# Editing a nanobody against an MmcQ-like protein

The target is an MmcQ-like protein from an unclassified Cellulomonas.

Target sequence: MPGSAGTLSGVLDSVMGVTEDVDPAARRAHLHAVAMGLEWAELTHPFDATTAVYKVAGRMFALVGASAPYRLNVKVDPEDGAALRREFPTLLPGWHMDHRHWLTARLDDDEVPDQLLEELLVDSYRTVHANLSRRTRGLLAAGLWRPEPARVRRPREPRQPGGTTRR

Starting nanobody, numbered sequentially along the chain: QVQLVESGGGLVQAGGTLKLSCAASGSISNILRMAWYRQAPGKQRELVASILRTGYAIYADSVKGRFTISKDNAENTLYLRMNSLKPEDTAVYYCKAVKAEYDGVEDYWGQGTQVTVSS

Backbone model:
Amino acid sequence: MPGSAGTLSGVLDSVMGVTEDVDPAARRAHLHAVAMGLEWAELTHPFDATTAVYKVAGRMFALVGASAPYRLNVKVDPEDGAALRREFPTLLPGWHMDHRHWLTARLDDDEVPDQLLEELLVDSYRTVHANLSRRTRGLLAAGLWRPEPARVRRPREPRQPGGTTRR
Amino acid sequence: QVQLVESGGGLVQAGGTLKLSCAASGSISNILRMAWYRQAPGKQRELVASILRTGYAIYADSVKGRFTISKDNAENTLYLRMNSLKPEDTAVYYCKAVKAEYDGVEDYWGQGTQVTVSS
Repeated sequence: MPGSAGTLSGVLDSVMGVTEDVDPAARRAHLHAVAMGLEWAELTHPFDATTAVYKVAGRMFALVGASAPYRLNVKVDPEDGAALRREFPTLLPGWHMDHRHWLTARLDDDEVPDQLLEELLVDSYRTVHANLSRRTRGLLAAGLWRPEPARVRRPREPRQPGGTTRR
Repeated sequence: QVQLVESGGGLVQAGGTLKLSCAASGSISNILRMAWYRQAPGKQRELVASILRTGYAIYADSVKGRFTISKDNAENTLYLRMNSLKPEDTAVYYCKAVKAEYDGVEDYWGQGTQVTVSS
């Protein structure tokens, strides 16, 4: 059933076949390929030469550590995240991030399915992309988006309108 | 603009089965995820089950093994099959859709359907 984008469909099929022994480095490489297949995704290394931070329009949607235990950090719906942590107690709230909206998975964790890790990565991207402003999404689509430098004239940071409180 | 209409609630004896439906209509492109929530009198609304884009299901501990969430993408309908119902499952059940809108992410809620489980 080819219900998703062609690149994502192929990746999901290959992951579903592996359930026994976890190879964390192979998992990391596979998730890298999934992330780089997402439109406008950029790989950055803002902290050191090896920690991978995946961004869309300057906004992080995933972070993968460079050394064991190779932690994947992704943005999640807070209630899905809480339910996932109850199902998989080895999942943790986001490391150094808003712990309600971020989830951390160790890639050496043989209890967490590969399919789930891939879906969480892709859903994080979709959520972050959907929360970009109209202007930013328009610039991306036109090929005109550029990172803004950190400049002195920035007013105070506005309240985030998004994702946790639409009631 | 998304409209969500729940159906299938009712009164059932403990141990019984119900199947809830949530039909989505309107501007239904770019729905990121859908979920079932419930709210019992005097309690906060809580997640029951959520379904990821490709069908991976997430359940609250209290319903795991008894409830099954599913989605029919052709009919844009979310389902919750509830087996082995307990009086503690009595609540108004709400369908939620999270949609990528023009200027951010929006939550849409149905008006709810009552489920009452008699002991």

All structures and binding outcomes here are computed, not measured.

## I58V

The binder's I58, in CDR2, rests against target helix residues D80, A83 and L84. Adding I58V should make binding much weaker than in the parent sequence, the best design so far. The candidate cannot be placed reliably on the target. Valine is one carbon shorter, so the fit here probably depends on reach.

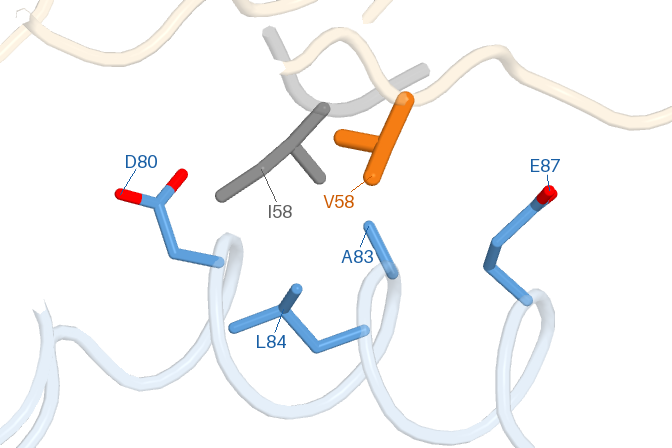
I58V beside target D80, A83, L84 and E87, with the old side chain gray, the new one orange and target residues blue. These views use one predicted model apiece and draw its polar contacts as dashes; some don't hold up in repeat predictions, and the text doesn't count them.

## L52Q+Y56R

In CDR2, L52 lies against target E119 and Y56 against target L116. With both edits in place, the binder is predicted to badly underperform the parent sequence. No dependable binding mode emerges. Both edits replace a largely nonpolar surface with a flexible polar group, which may spoil the packing, though either could be responsible.

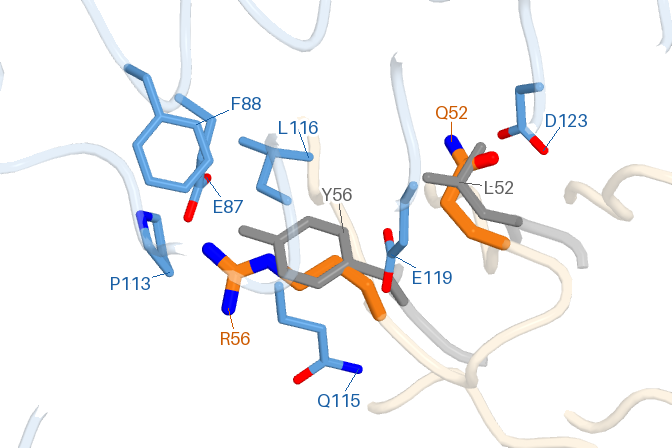
L52Q+Y56R near target L116, E119 and D123.

## R33T+E106Y

CDR1's R33 forms a salt bridge with target D77 and a hydrogen bond with target T127, while CDR3's E106 has no lasting contact. The candidate's predicted affinity comes out far behind the parent sequence, and its position is uncertain. Threonine lacks arginine's charge and length, making R33T the natural suspect, but E106Y is not ruled out.

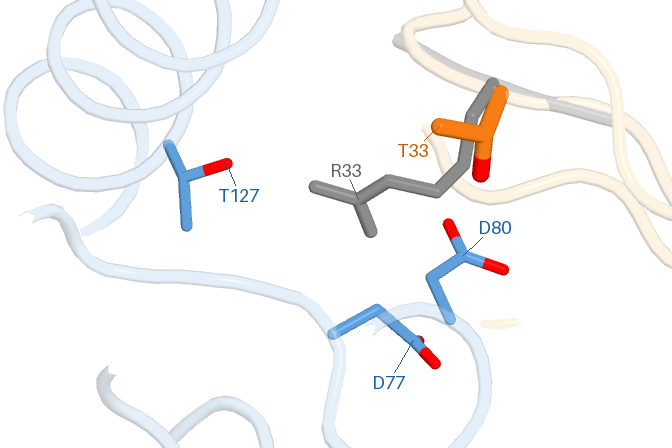
R33T with target D77, D80 and T127.

## Y56E+V105I

Binder Y56 touches target L116, and CDR3's V105 sits against target A130 and N131. This candidate is predicted to engage the target far less strongly than the parent sequence, with no trustworthy placement. Glutamate brings negative charge toward a leucine and the acidic E119, while isoleucine might crowd the helix. The two effects cannot be separated.

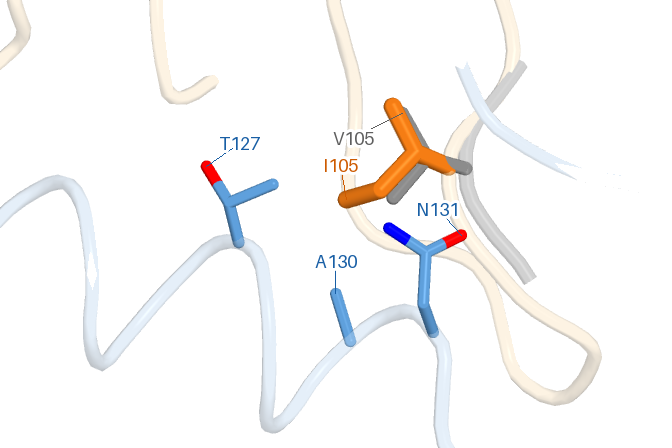
V105I with target T127, A130 and N131.

## Y102D

CDR3's Y102 lies along target R134 and hydrogen-bonds to it, and also makes a backbone hydrogen bond with target R137. Adding Y102D should make binding much tighter, so this candidate becomes the parent sequence.

D102 keeps the R134 contact and the R137 bond. Elsewhere, binder R53 loses a salt bridge with target D123 and gains a backbone hydrogen bond with target E119. An acid plausibly suits two neighboring arginines, but the contacts do not explain so large a gain.

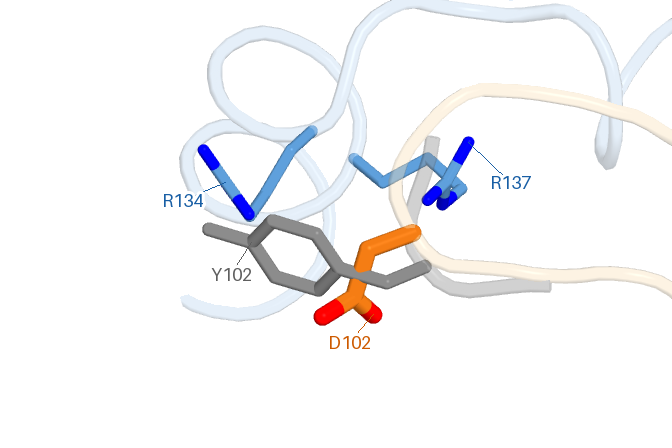
Y102D with target R134 and R137.

## L32V+I58L

CDR1's L32 leans on target R126, and binder I58 now touches target D80 and L84. With L32V+I58L in place, the binder is expected to fall far short of the parent sequence. Its placement is unresolved. Valine shortens one side chain and leucine moves the branch point of the other, so shape may matter even when hydrophobicity is preserved.

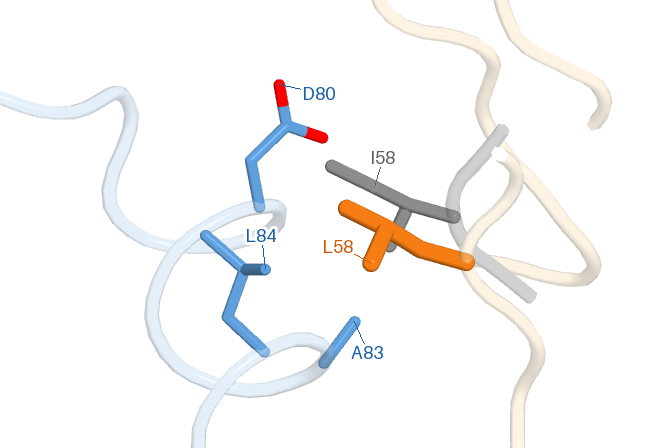
I58L with target D80, A83 and L84.

## R53P+V98T

Besides its backbone bond to target E119, CDR2's R53 presses against target R126, bringing two positive charges together. CDR3's V98 has no persistent contact. The candidate's predicted affinity comes out ahead, and both edits carry forward.

P53 nestles against target V122, D123 and R126, while T98 stays off the target. Binder R33 trades its salt bridges with target D77 and D80 for one with D123, and binder L32 gains a backbone hydrogen bond with target R126 and contact with A130. Proline likely relieves repulsion and stiffens the loop, although V98T may contribute indirectly.

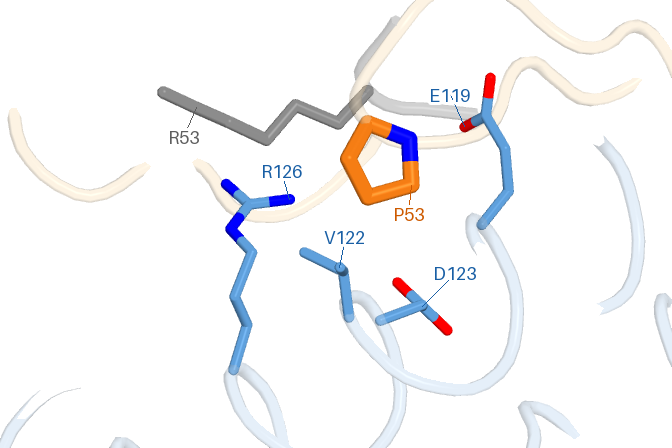
R53P with target E119, V122, D123 and R126.

## D102Y

In the current parent sequence, D102 touches target R134 through both a salt bridge and a backbone-to-backbone hydrogen bond. The D102Y candidate is predicted to engage the target about as strongly, so D102 stays.

Tyrosine still lies against R134 and makes a backbone hydrogen bond with R137. Aspartate's earlier advantage therefore seems to depend on context, perhaps mattering less once R53P+V98T is present.

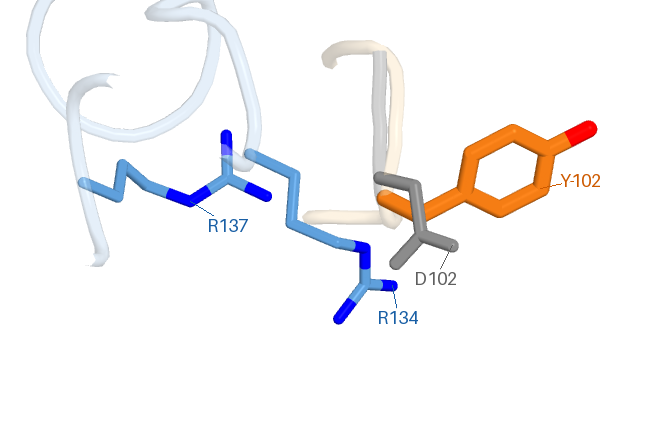
D102Y with target R134 and R137.

## I58V+G104A

Binder I58 contacts target D80 and L84, while CDR3's G104 only grazes target A130 and N131. Adding these edits should make binding much weaker than in the parent sequence.

V58 reaches L84 but not D80, and A104 makes no stable contact. Binder R33 shifts from target D123 and T127 back to D77 and D80. The shorter side chain is the likely cause, given the earlier I58V result, though G104A may add to it.

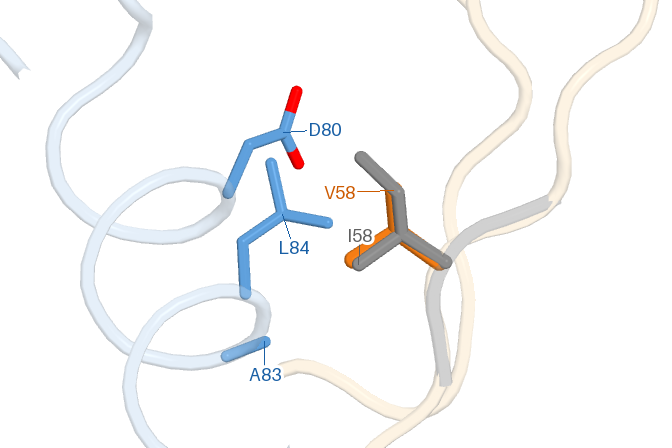
I58V with target D80, A83 and L84.

## R33N+L52K

Binder R33 bonds with target D123 and T127, and binder L52 rests on target E119 and D123. With R33N+L52K in place, the binder is predicted to perform far below the parent sequence.

N33 merely brushes target D80. K52 forms salt bridges with target D80 and D123, yet binder P53 loses contact with target V122 and D123. A nearby positive charge apparently cannot replace the original arrangement of arginine and leucine.

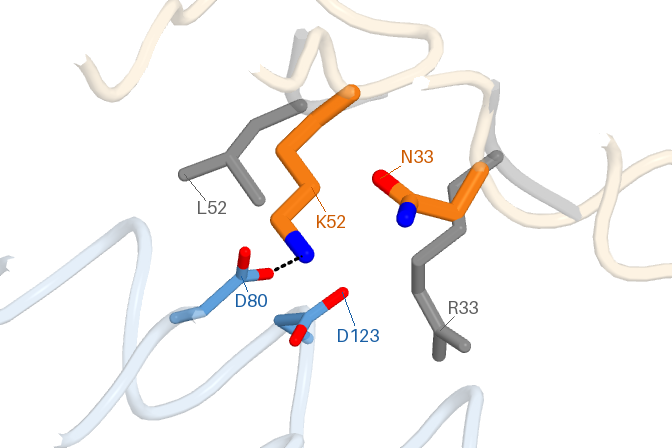
R33N+L52K with target D80 and D123.

## Y56H+Y59I

Binder Y56 now covers target Q115, L116 and E119, with a backbone hydrogen bond to E119. Binder Y59 only skims target A83. The candidate's modelled affinity comes out well behind the parent sequence.

H56 retains only L116, I59 has no regular contact, and binder R33 again leaves target D123 and T127. The smaller ring probably covers too little of the helix, although Y59I could also disturb CDR2.

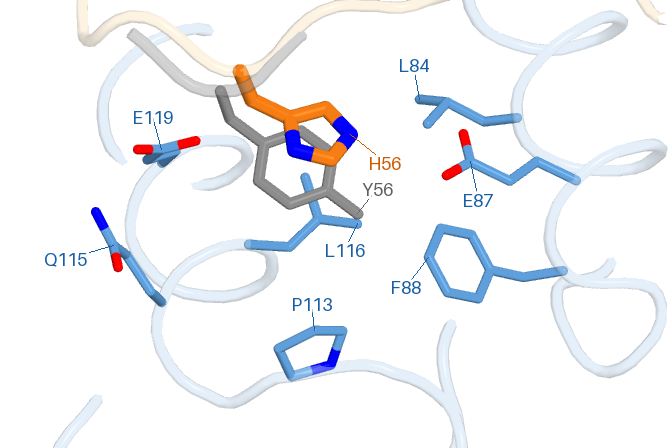
Y56H near target Q115, L116 and E119.

## R33F

This edit changes only R33, the binder's link to target D123 and T127. The candidate is predicted to engage the target far less strongly than the parent sequence and has no reliable docked position. Phenylalanine offers neither charge nor a side-chain hydrogen-bond donor among the target's aspartates. This lone edit supports the suspicion that losing arginine also hurts the R33T and R33N candidates.

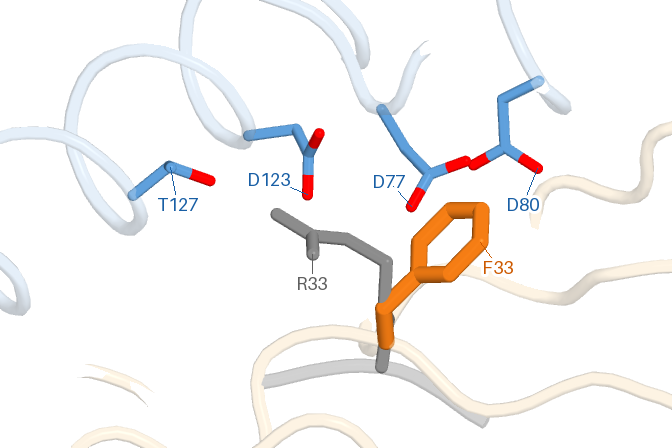
R33F with target D77, D80, D123 and T127.

## L32I+T54H

Binder L32 touches target R126 and A130, with a backbone hydrogen bond to R126. CDR2's T54 hydrogen-bonds with target E119. Adding L32I+T54H should make binding tighter, and this candidate becomes the parent sequence.

I32 keeps the backbone bond and the A130 contact but no longer leans on R126. H54 keeps a backbone bond with E119 and lies against both E119 and V122. The ring's broader coverage may explain the gain, but neither edit is tested alone.

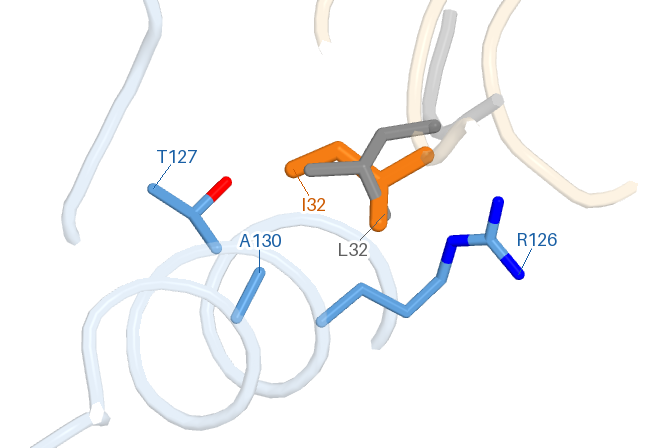
L32I with target R126, T127 and A130.

## D103M

CDR3's D103 makes only glancing contact with S133, in a target loop. With D103M in place, the binder is predicted to roughly match the parent sequence, which is retained. M103 finds no steady partner, and binder D102 loses its packing against target R134. Position 103 seems too peripheral to matter much.

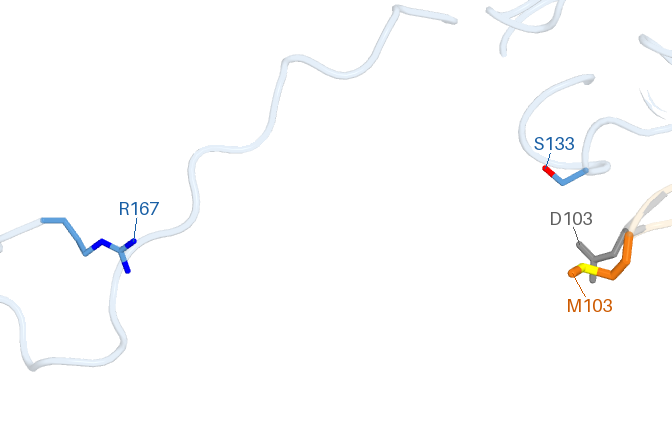
D103M with target S133 and R167.

## L52I+E101Y

Binder L52 sits against target E119 and D123, and CDR3's E101 makes a backbone hydrogen bond with target R137. The candidate's predicted affinity comes out far behind the parent sequence, with no credible placement, so both edits are dropped. Isoleucine's branch next to the backbone may fit poorly, or losing an acid near the target's arginines may hurt.

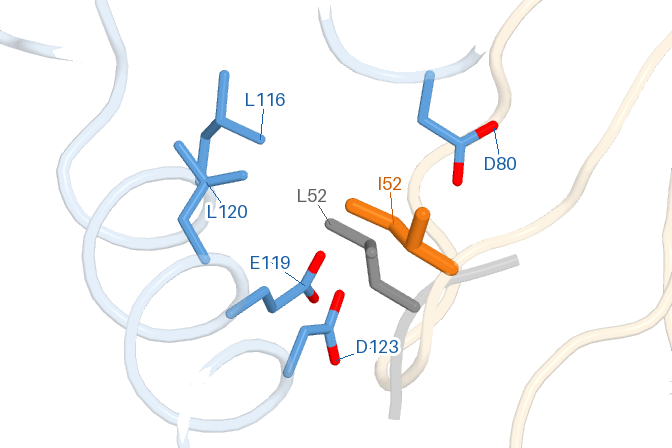
L52I with target D80, L116, E119, L120 and D123.

## What this target wants from a binder

The best design carries L32I+R53P+T54H+V98T+Y102D and is predicted to bind much more strongly than the start, with a confidently modelled interface.

Final sequence: QVQLVESGGGLVQAGGTLKLSCAASGSISNIIRMAWYRQAPGKQRELVASILPHGYAIYADSVKGRFTISKDNAENTLYLRMNSLKPEDTAVYYCKATKAEDDGVEDYWGQGTQVTVSS

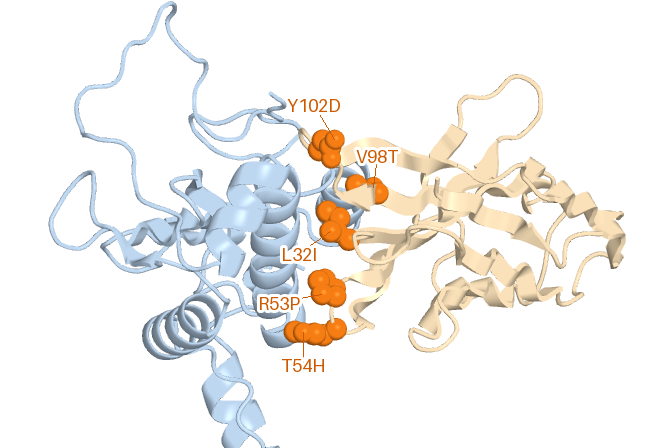
The final complex, with the target pale blue, the binder pale orange and the changed side chains as orange spheres.

The predictions favor close packing of CDR2 against the target's helices. That means binder L52 against E119 and D123, a large Y56 ring over Q115, L116 and E119, and full-length I58 against D80 and L84. Compact, uncharged P53 beside target R126 and H54 over target V122 also appear to suit, as does hydrophobic I32 against target A130, though each arrives as part of a pair.

They also favor arginine at binder position 33, reaching target D123 and T127. In CDR3, aspartate at 102 complements target R134, although tyrosine does about as well in a later background, and position 103 tolerates methionine.

Avoid removing R33 or shortening I58, the two warnings backed by single edits. Be wary of replacing L52 or Y56 too, since every such candidate is predicted to bind far worse, though each carries a second edit.